Designing a minibinder against dihydrofolate reductase

The target is dihydrofolate reductase from the Bacteroidota/Chlorobiota group.

Target sequence: MTSLVVAVAENNIIGIQGKLPWRLSDDLKFFKHLTENHVLIMGRKTFESLPKKLPNRVHIIVTRNRKYNLDDDDCFVVSCLDEALDFSKTFFGKQAFVIGGGEIYQQALEKKIVDKIYMTRVKAKPEGDTFFMNTNWDNWQEKSRTSFFKGEKNEFDFDIVELIKK

Starting minibinder sequence: MKFFDVFPPELIDRFIDYAREGREELFDNFWKFLKREARRLGYDPFRDLFEDYAGESDAEIRRRIFRELRRQ

Predicted complex (target, then binder):
Amino acid sequence: MTSLVVAVAENNIIGIQGKLPWRLSDDLKFFKHLTENHVLIMGRKTFESLPKKLPNRVHIIVTRNRKYNLDDDDCFVVSCLDEALDFSKTFFGKQAFVIGGGEIYQQALEKKIVDKIYMTRVKAKPEGDTFFMNTNWDNWQEKSRTSFFKGEKNEFDFDIVELIKK
Amino acid sequence: MKFFDVFPPELIDRFIDYAREGREELFDNFWKFLKREARRLGYDPFRDLFEDYAGESDAEIRRRIFRELRRQ
């Protein structure tokens, strides 16, 4: 099973200069709990934007740079998304989560390899330079929705929506 | 090789296929994965699972195995 995990603003922004344009502590907690003990698939820029490697999960990093190497038993480098998906199958009993960036999201949706989407809909219109592609939502069904509110730990209201293929 | 005996046959078959197809990068990733899994299971991959550990480096052993499997 392959899932896509994304936080998207009302104006379709997902990032600015390789970083999230918001701080949503409850969304980060959800993300860490959801993906713990599983496989993360991401582009090199997304991996490098992490302040540190997330513990207790496998990282598969997609880059065309053949000299890119990581000396970490839980990090693996591949040259394209298809290789990442194929290699993720070696981790029996683990799910794969596509976590960005924008190019990797676009490829995953275009290849129609995503079974489930965990979408955080952020109630804001921030500035940004990276957009989530338009997707035909007619083939997706909302399974659940959980609402979170602005406060000391969350800069904005947001919903976490689970989408499954019809 | 004893190293491969600790893993399901379908994993080993995929590893062999990467070598036969000349996909060295995926072979190298799978090599790293198999060693990681051996350690997680409590083995030292070189001391416990290779019959003849002669002080070869990881890269030397990996390249030798890649060449052997590719010839088949």

All structures and changes in binding described here are computed, not measured.

1. The starting binder is the first reference, the best design so far. Its Leu11 packs on target Thr90, and Arg23 forms a salt bridge with target Glu83. Its Lys32 hydrogen-bonds to the target backbone at Leu70, Asp72 and Cys75 and lies against Asp73 and Phe76. What happens with Leu11 to Tyr, Arg23 to Lys and Lys32 to Glu? The combination is predicted to be very harmful, and the mutant cannot be placed reliably. Glutamate cannot donate hydrogen bonds to backbone carbonyls and may be repelled by the aspartates, though the other mutations could contribute.

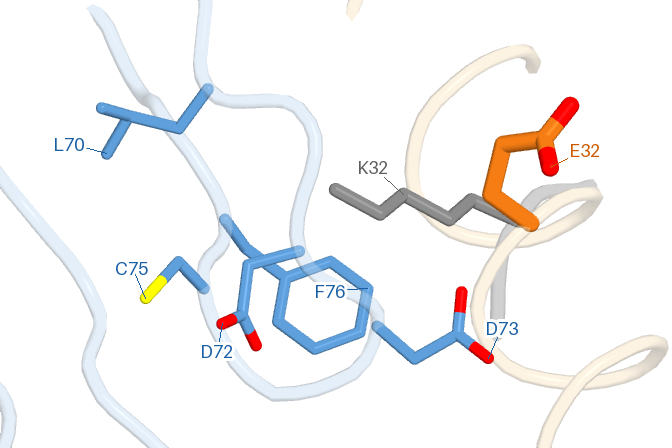
Lys32 to Glu, laid onto the reference pose near target Leu70, Asp72, Asp73, Cys75 and Phe76, with the old side chain gray, the new one orange and target residues blue. The close-ups each come from a single predicted structure, whose polar contacts are dashed; the discussion ignores those that don't recur across predictions.

2. Binder Phe30 packs on target Phe87 and Thr90, while Arg36 hydrogen-bonds to the backbone of target Asp73 and pairs with Asp74. How do Phe30 to Val, Lys32 to Val and Arg36 to Phe fare? They are predicted to be severely harmful, leaving no trustworthy pose. Losing positive charges and hydrogen-bond donors beside an acidic loop is a plausible cause.

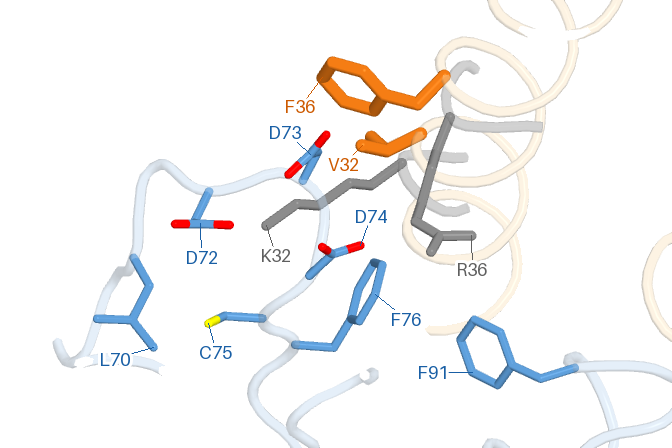
Arg36 to Phe and Lys32 to Val, with target Asp72, Asp73, Asp74 and Phe76.

3. Binder Arg14 forms a salt bridge with target Asp86, and Arg39 with target Asp73. What follows from Arg14 to Tyr, Arg36 to Glu and Arg39 to Lys? This mutant is predicted to be highly harmful, and its position on the target is uncertain. Tyrosine cannot keep a salt bridge, and Glu36 would face like charges, so either might be responsible.

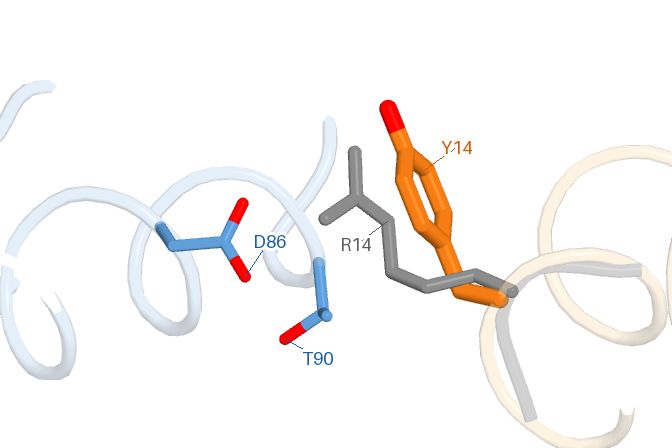
Arg14 to Tyr, laid onto the reference pose beside target Asp86 and Thr90.

4. What if Phe30 to Arg is the only mutation, replacing the ring that rests on target Phe87 and Thr90? It is predicted to be harmful, and no dependable pose emerges. A long, charged side chain probably fits poorly against this largely nonpolar patch.

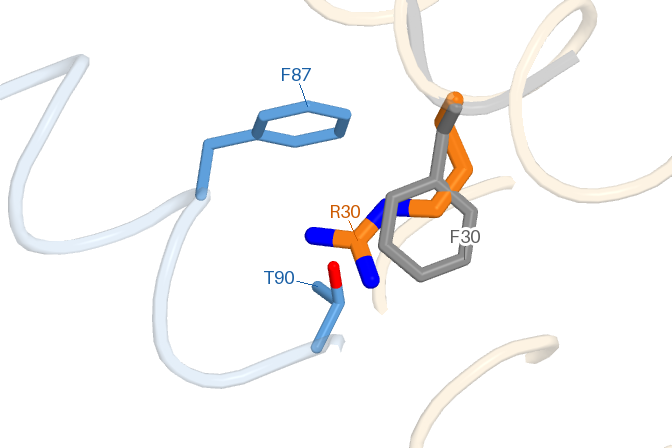
Phe30 to Arg, with target Phe87 and Thr90.

5. Binder Glu10 has no stable contact, whereas Phe33 packs on target Phe76, Thr90 and Phe91. What do Glu10 to Val and Phe33 to Asn do? Together they are predicted to be harmless, with no clear gain, so the reference stays. Asn33 still meets Phe76 and Phe91 but loses Thr90, and Val10 reaches target Phe92. That new nonpolar contact may offset the missing ring.

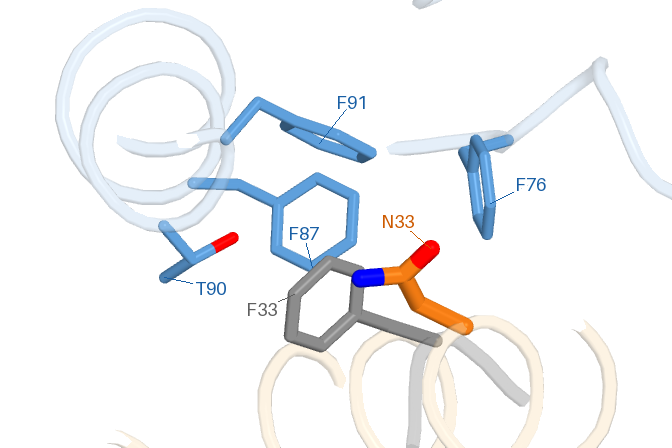
Phe33 to Asn, with target Phe76, Phe87, Thr90 and Phe91.

6. How does Phe33 to Ile fare alone, facing the same target Phe76, Thr90 and Phe91? The swap is predicted to be harmful, with no convincing placement. Since asparagine was tolerated alongside Val10, shape may matter more than greasiness: isoleucine branches close to the backbone and may fit this spot awkwardly.

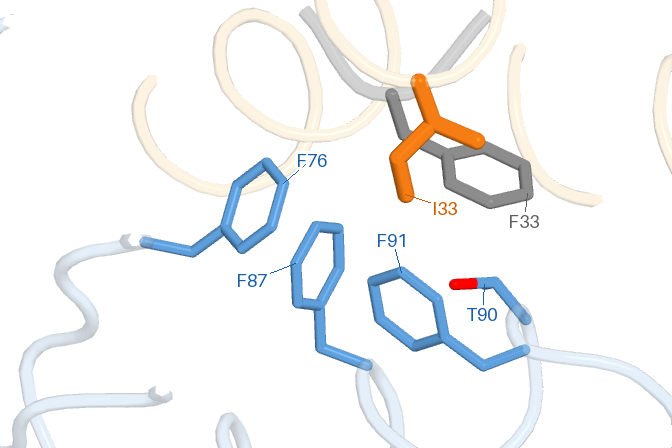
Phe33 to Ile, with target Phe76, Phe87, Thr90 and Phe91.

7. What about Lys32 to Ile with Phe33 to Val, changing both the residue bonded to the target's backbone and its neighbor on target Phe76 and Phe91? The pair is predicted to be harmful and yields no reliable complex. Ile32 cannot make lysine's hydrogen bonds, and valine branches as isoleucine does. Either could explain the loss.

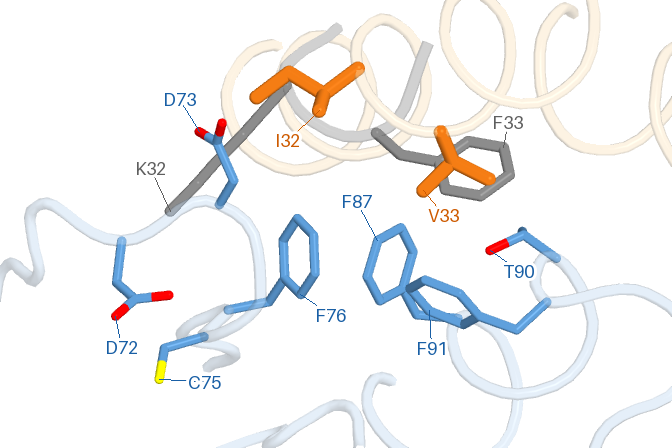
Lys32 to Ile and Phe33 to Val, with target Asp72, Cys75, Phe76 and Phe91.

8. Binder Tyr18 hydrogen-bonds to target Asp86, while Ile65, in the fourth helix, has no lasting contact. What comes of Tyr18 to Phe and Ile65 to Val? They are predicted to be helpful, and this mutant becomes the reference. Phe18 only grazes target Thr90, and Val65 stays off the interface. Binder Arg23 now pairs with Asp86, and Glu25 trades target Arg66 for Val78 and Ser79. Removing the hydroxyl may free Asp86 for a charged partner, although the Arg23 and Glu25 shifts also appeared in mutant 5, which kept Tyr18.

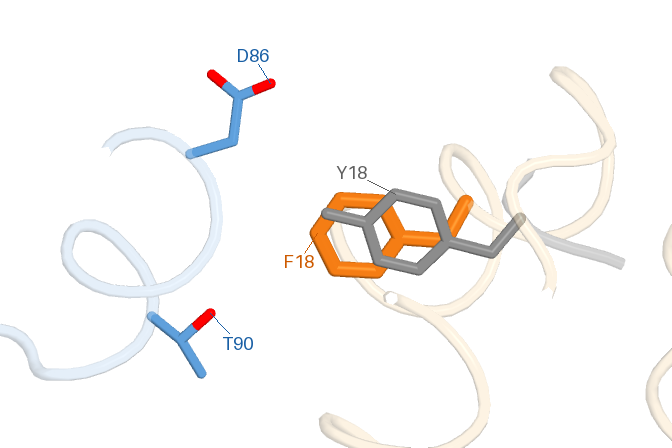
Tyr18 to Phe, with target Asp86 and Thr90.

9. Binder Lys32 still bonds to the target backbone, and Arg36 to target Asp73 and Asp74. How do Lys32 to Arg and Arg36 to His compare? The result is predicted to be very harmful, without a credible pose. Arginine keeps the charge at 32, but its broad tip may not fit where lysine's compact amine does. Histidine, shorter and mostly neutral, may add to the loss.

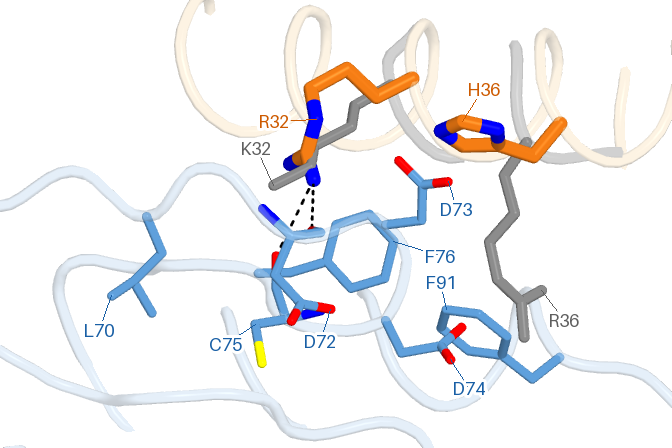
Lys32 to Arg and Arg36 to His, with target Leu70, Asp72, Asp73, Asp74 and Cys75.

10. Binder Arg23, in a loop, pairs with target Asp86, and Arg36 holds target Asp73 and Asp74. What is the effect of Arg23 to Asn and Arg36 to Lys? These mutations are predicted to be harmful. Asn23 hydrogen-bonds to target Glu83, while Lys36 keeps the Asp74 salt bridge but loses the backbone bond. Binder Arg14 takes up Asp86, but binder Glu21 also comes near that like charge. Losing the positive charge at 23 may be the greater cost, though neither mutation is tested alone.

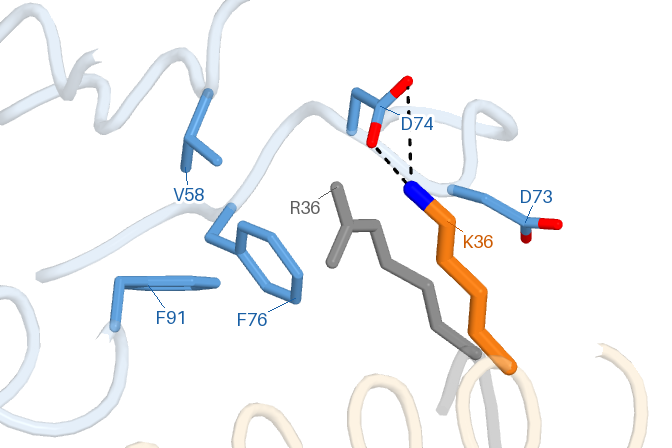
Arg36 to Lys, with target Asp73, Asp74, Phe76 and Phe91.

11. Binder Phe7 makes no steady contact, Phe33 sits on target Phe76, Thr90 and Phe91, and Arg36 engages target Asp73 and Asp74. What do Phe7 to Met, Phe33 to Tyr and Arg36 to Ile bring? The set is predicted to be helpful and is carried into a new reference. Met7 stays clear of the target, Tyr33 packs on Phe76 and Phe91, and Ile36 rests on Asp73 without polar bonds. Binder Phe18 settles onto Thr90. Aromatic packing probably suits position 33, and Arg36's salt bridge appears dispensable here, but the credit cannot be divided.

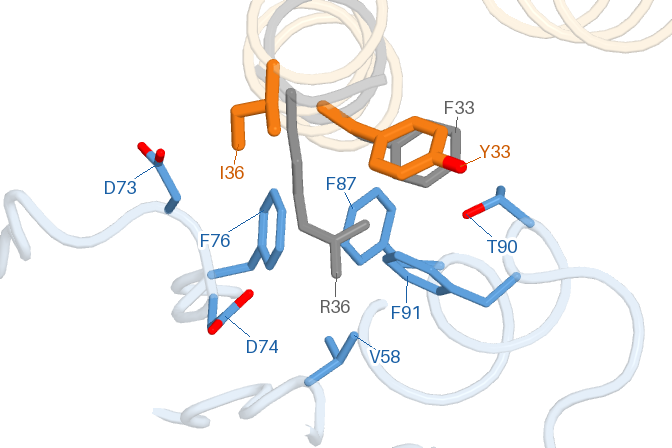
Phe33 to Tyr and Arg36 to Ile, with target Asp73, Asp74, Phe76 and Phe91.

12. Binder Leu69 lies in the fourth helix with no regular target contact. Does Leu69 to Phe matter? It is predicted to be harmless, and the reference is unchanged. The ring makes no lasting contact either, which probably explains the lack of effect.

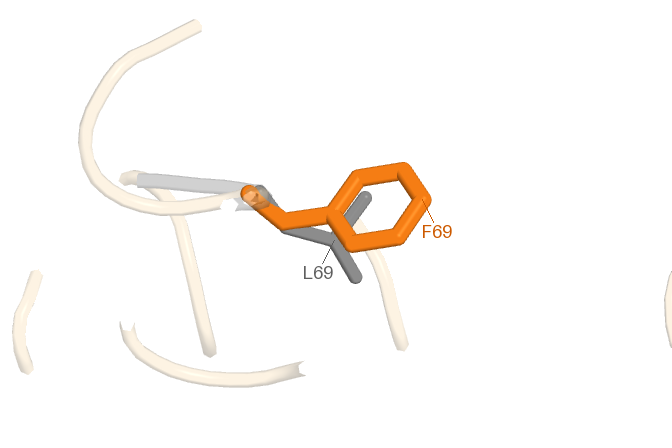
Leu69 to Phe, with no target residue close enough to draw.

13. Binder Phe30 packs on target Phe87 and Thr90, while Arg64 has no steady partner. What happens with Phe30 to Ala and Arg64 to Ala? This pair is predicted to be helpful, giving the next reference. Ala30 just brushes Phe87, and Ala64 remains out of contact. Binder Phe18 moves from Thr90 onto Phe87, and Arg14 gains a salt bridge and backbone hydrogen bond with target Asp86, though Arg39 loses target Asp73. A small residue at 30 may let the second helix settle better, but Ala64 could also contribute.

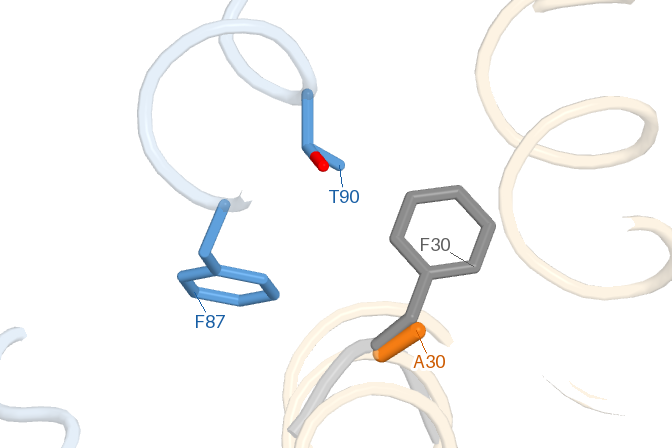
Phe30 to Ala, with target Phe87 and Thr90.

14. Binder Leu26 packs on target Glu83, Asp86 and Phe87, and Lys32 bonds to the backbone of target Leu70, Asp72 and Cys75. How do Leu26 to Asn and Lys32 to Trp fare? They are predicted to be strongly harmful, and the pose becomes unreliable. Asparagine would offer less nonpolar surface to the target helix, and tryptophan is unlikely to reproduce lysine's bonds.

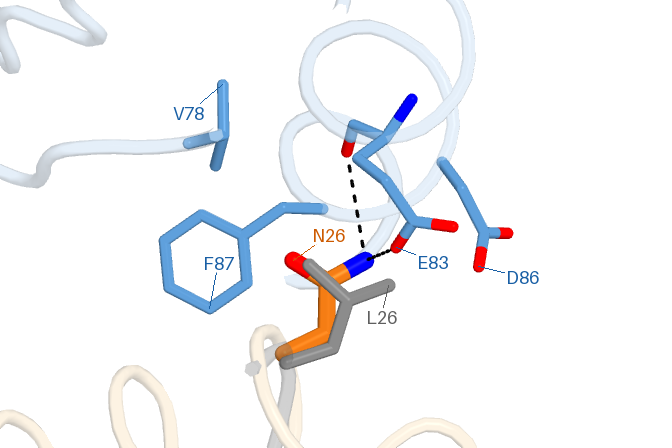
Leu26 to Asn, with target Val78, Glu83, Asp86 and Phe87.

15. Binder Arg14 bonds to target Asp86 and Thr90. Binder Asn29 packs on target Phe76 and Phe87 and hydrogen-bonds to the Val77 backbone, and Ala30 lightly touches Phe87. What follows from Arg14 to Asn, Asn29 to Arg and Ala30 to Leu? The trio is predicted to be very harmful, with no well-defined placement. Losing the salt bridge and crowding the space around Phe87 are both plausible causes.

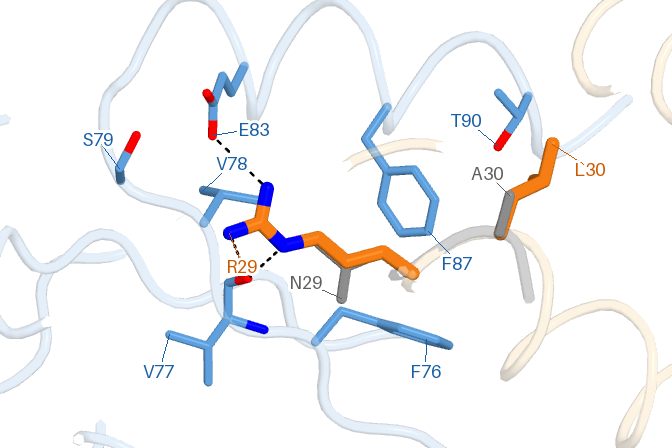
Asn29 to Arg and Ala30 to Leu, with target Phe76, Val77, Phe87 and Thr90.

16. Binder Glu68, in the fourth helix, has no steady target contact. What does Glu68 to Arg do? It is predicted to be helpful, and the mutant takes over as reference. Arg68 makes no steady contact either, but binder Arg39 regains its salt bridge with target Asp73. A more positive binder may suit this acidic site, although direct contacts at 68 do not explain the gain.

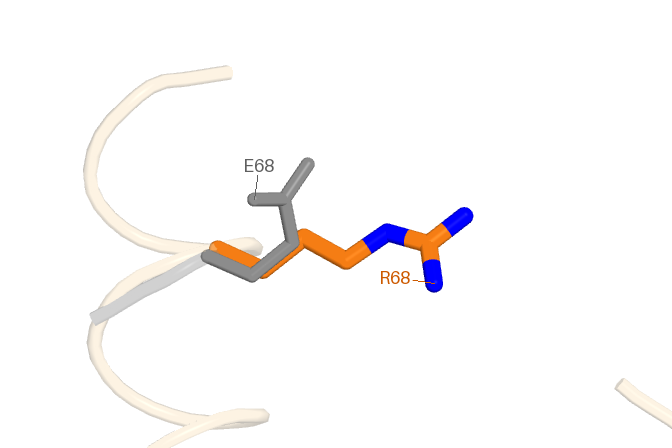
Glu68 to Arg, with no target residue within drawing range.

17. Binder Asp13, in the second helix, and the loop residues Phe46 and Ala54 all lack stable target contacts. What about Asp13 to Ala, Phe46 to Glu and Ala54 to Gly? The set is predicted to be harmless but is not kept. None of the new residues engages the target. Binder Arg39 loses target Asp73, suggesting that this salt bridge is not decisive.

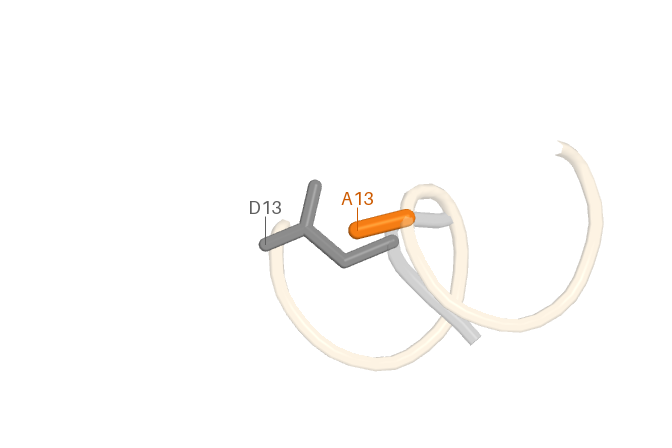
Asp13 to Ala, with no target residue near enough to show.

18. Binder Glu10 has no steady partner, and Leu11 packs on target Thr90. What is the effect of Glu10 to Arg and Leu11 to Gln? The mutations are predicted to be harmful. Arg10 lies against target Phe92, while Gln11 leaves Thr90 and only skims Phe92. The new contacts probably fail to replace leucine's nonpolar packing.

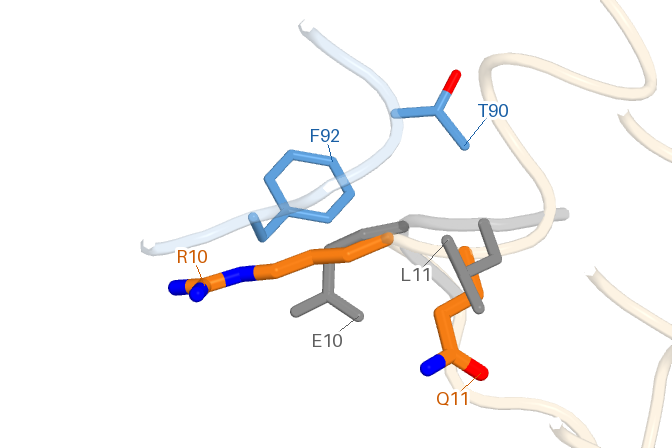
Leu11 to Gln and Glu10 to Arg, with target Thr90 and Phe92.

The best design is mutant 16, predicted to bind far better than the start, with a confidently modelled interface. It carries Phe7 to Met, Tyr18 to Phe, Phe30 to Ala, Phe33 to Tyr, Arg36 to Ile, Arg64 to Ala, Ile65 to Val and Glu68 to Arg.

Final sequence: MKFFDVMPPELIDRFIDFAREGREELFDNAWKYLKIEARRLGYDPFRDLFEDYAGESDAEIRRAVFRRLRRQ

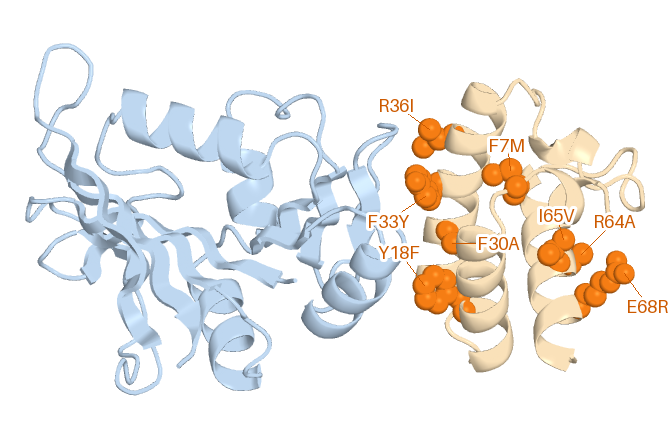
The final complex, with the target pale blue, the binder pale orange and side chains that differ from the start as orange spheres.

The predictions favor a binder that covers the target's Phe76, Phe87, Thr90 and Phe91 and offers positive charge to the acidic residues on either side. On the binder, that means nonpolar Leu11, Phe18 and Leu26 against the target helix, Asn29 bonded to the target strand, and preferably an aromatic residue at 33. Position 30 can be as small as alanine, and isoleucine can serve at 36. Arg14 and Arg23 supply salt bridges to target Asp86 and Glu83, and Lys32 supplies hydrogen bonds to the target backbone. Away from the interface, arginine is favored over glutamate at 68.

The predictions argue against arginine at 30 and isoleucine at 33, each harmful alone. They also discourage replacing Lys32, since every mutant that did so fared worse, even with arginine there. Because Lys32 was never changed alone, that evidence is indirect, as is the case against polar residues at 11 and 26, acidic residues facing the target's Asp73 loop, and removing the charge at 14 or 23.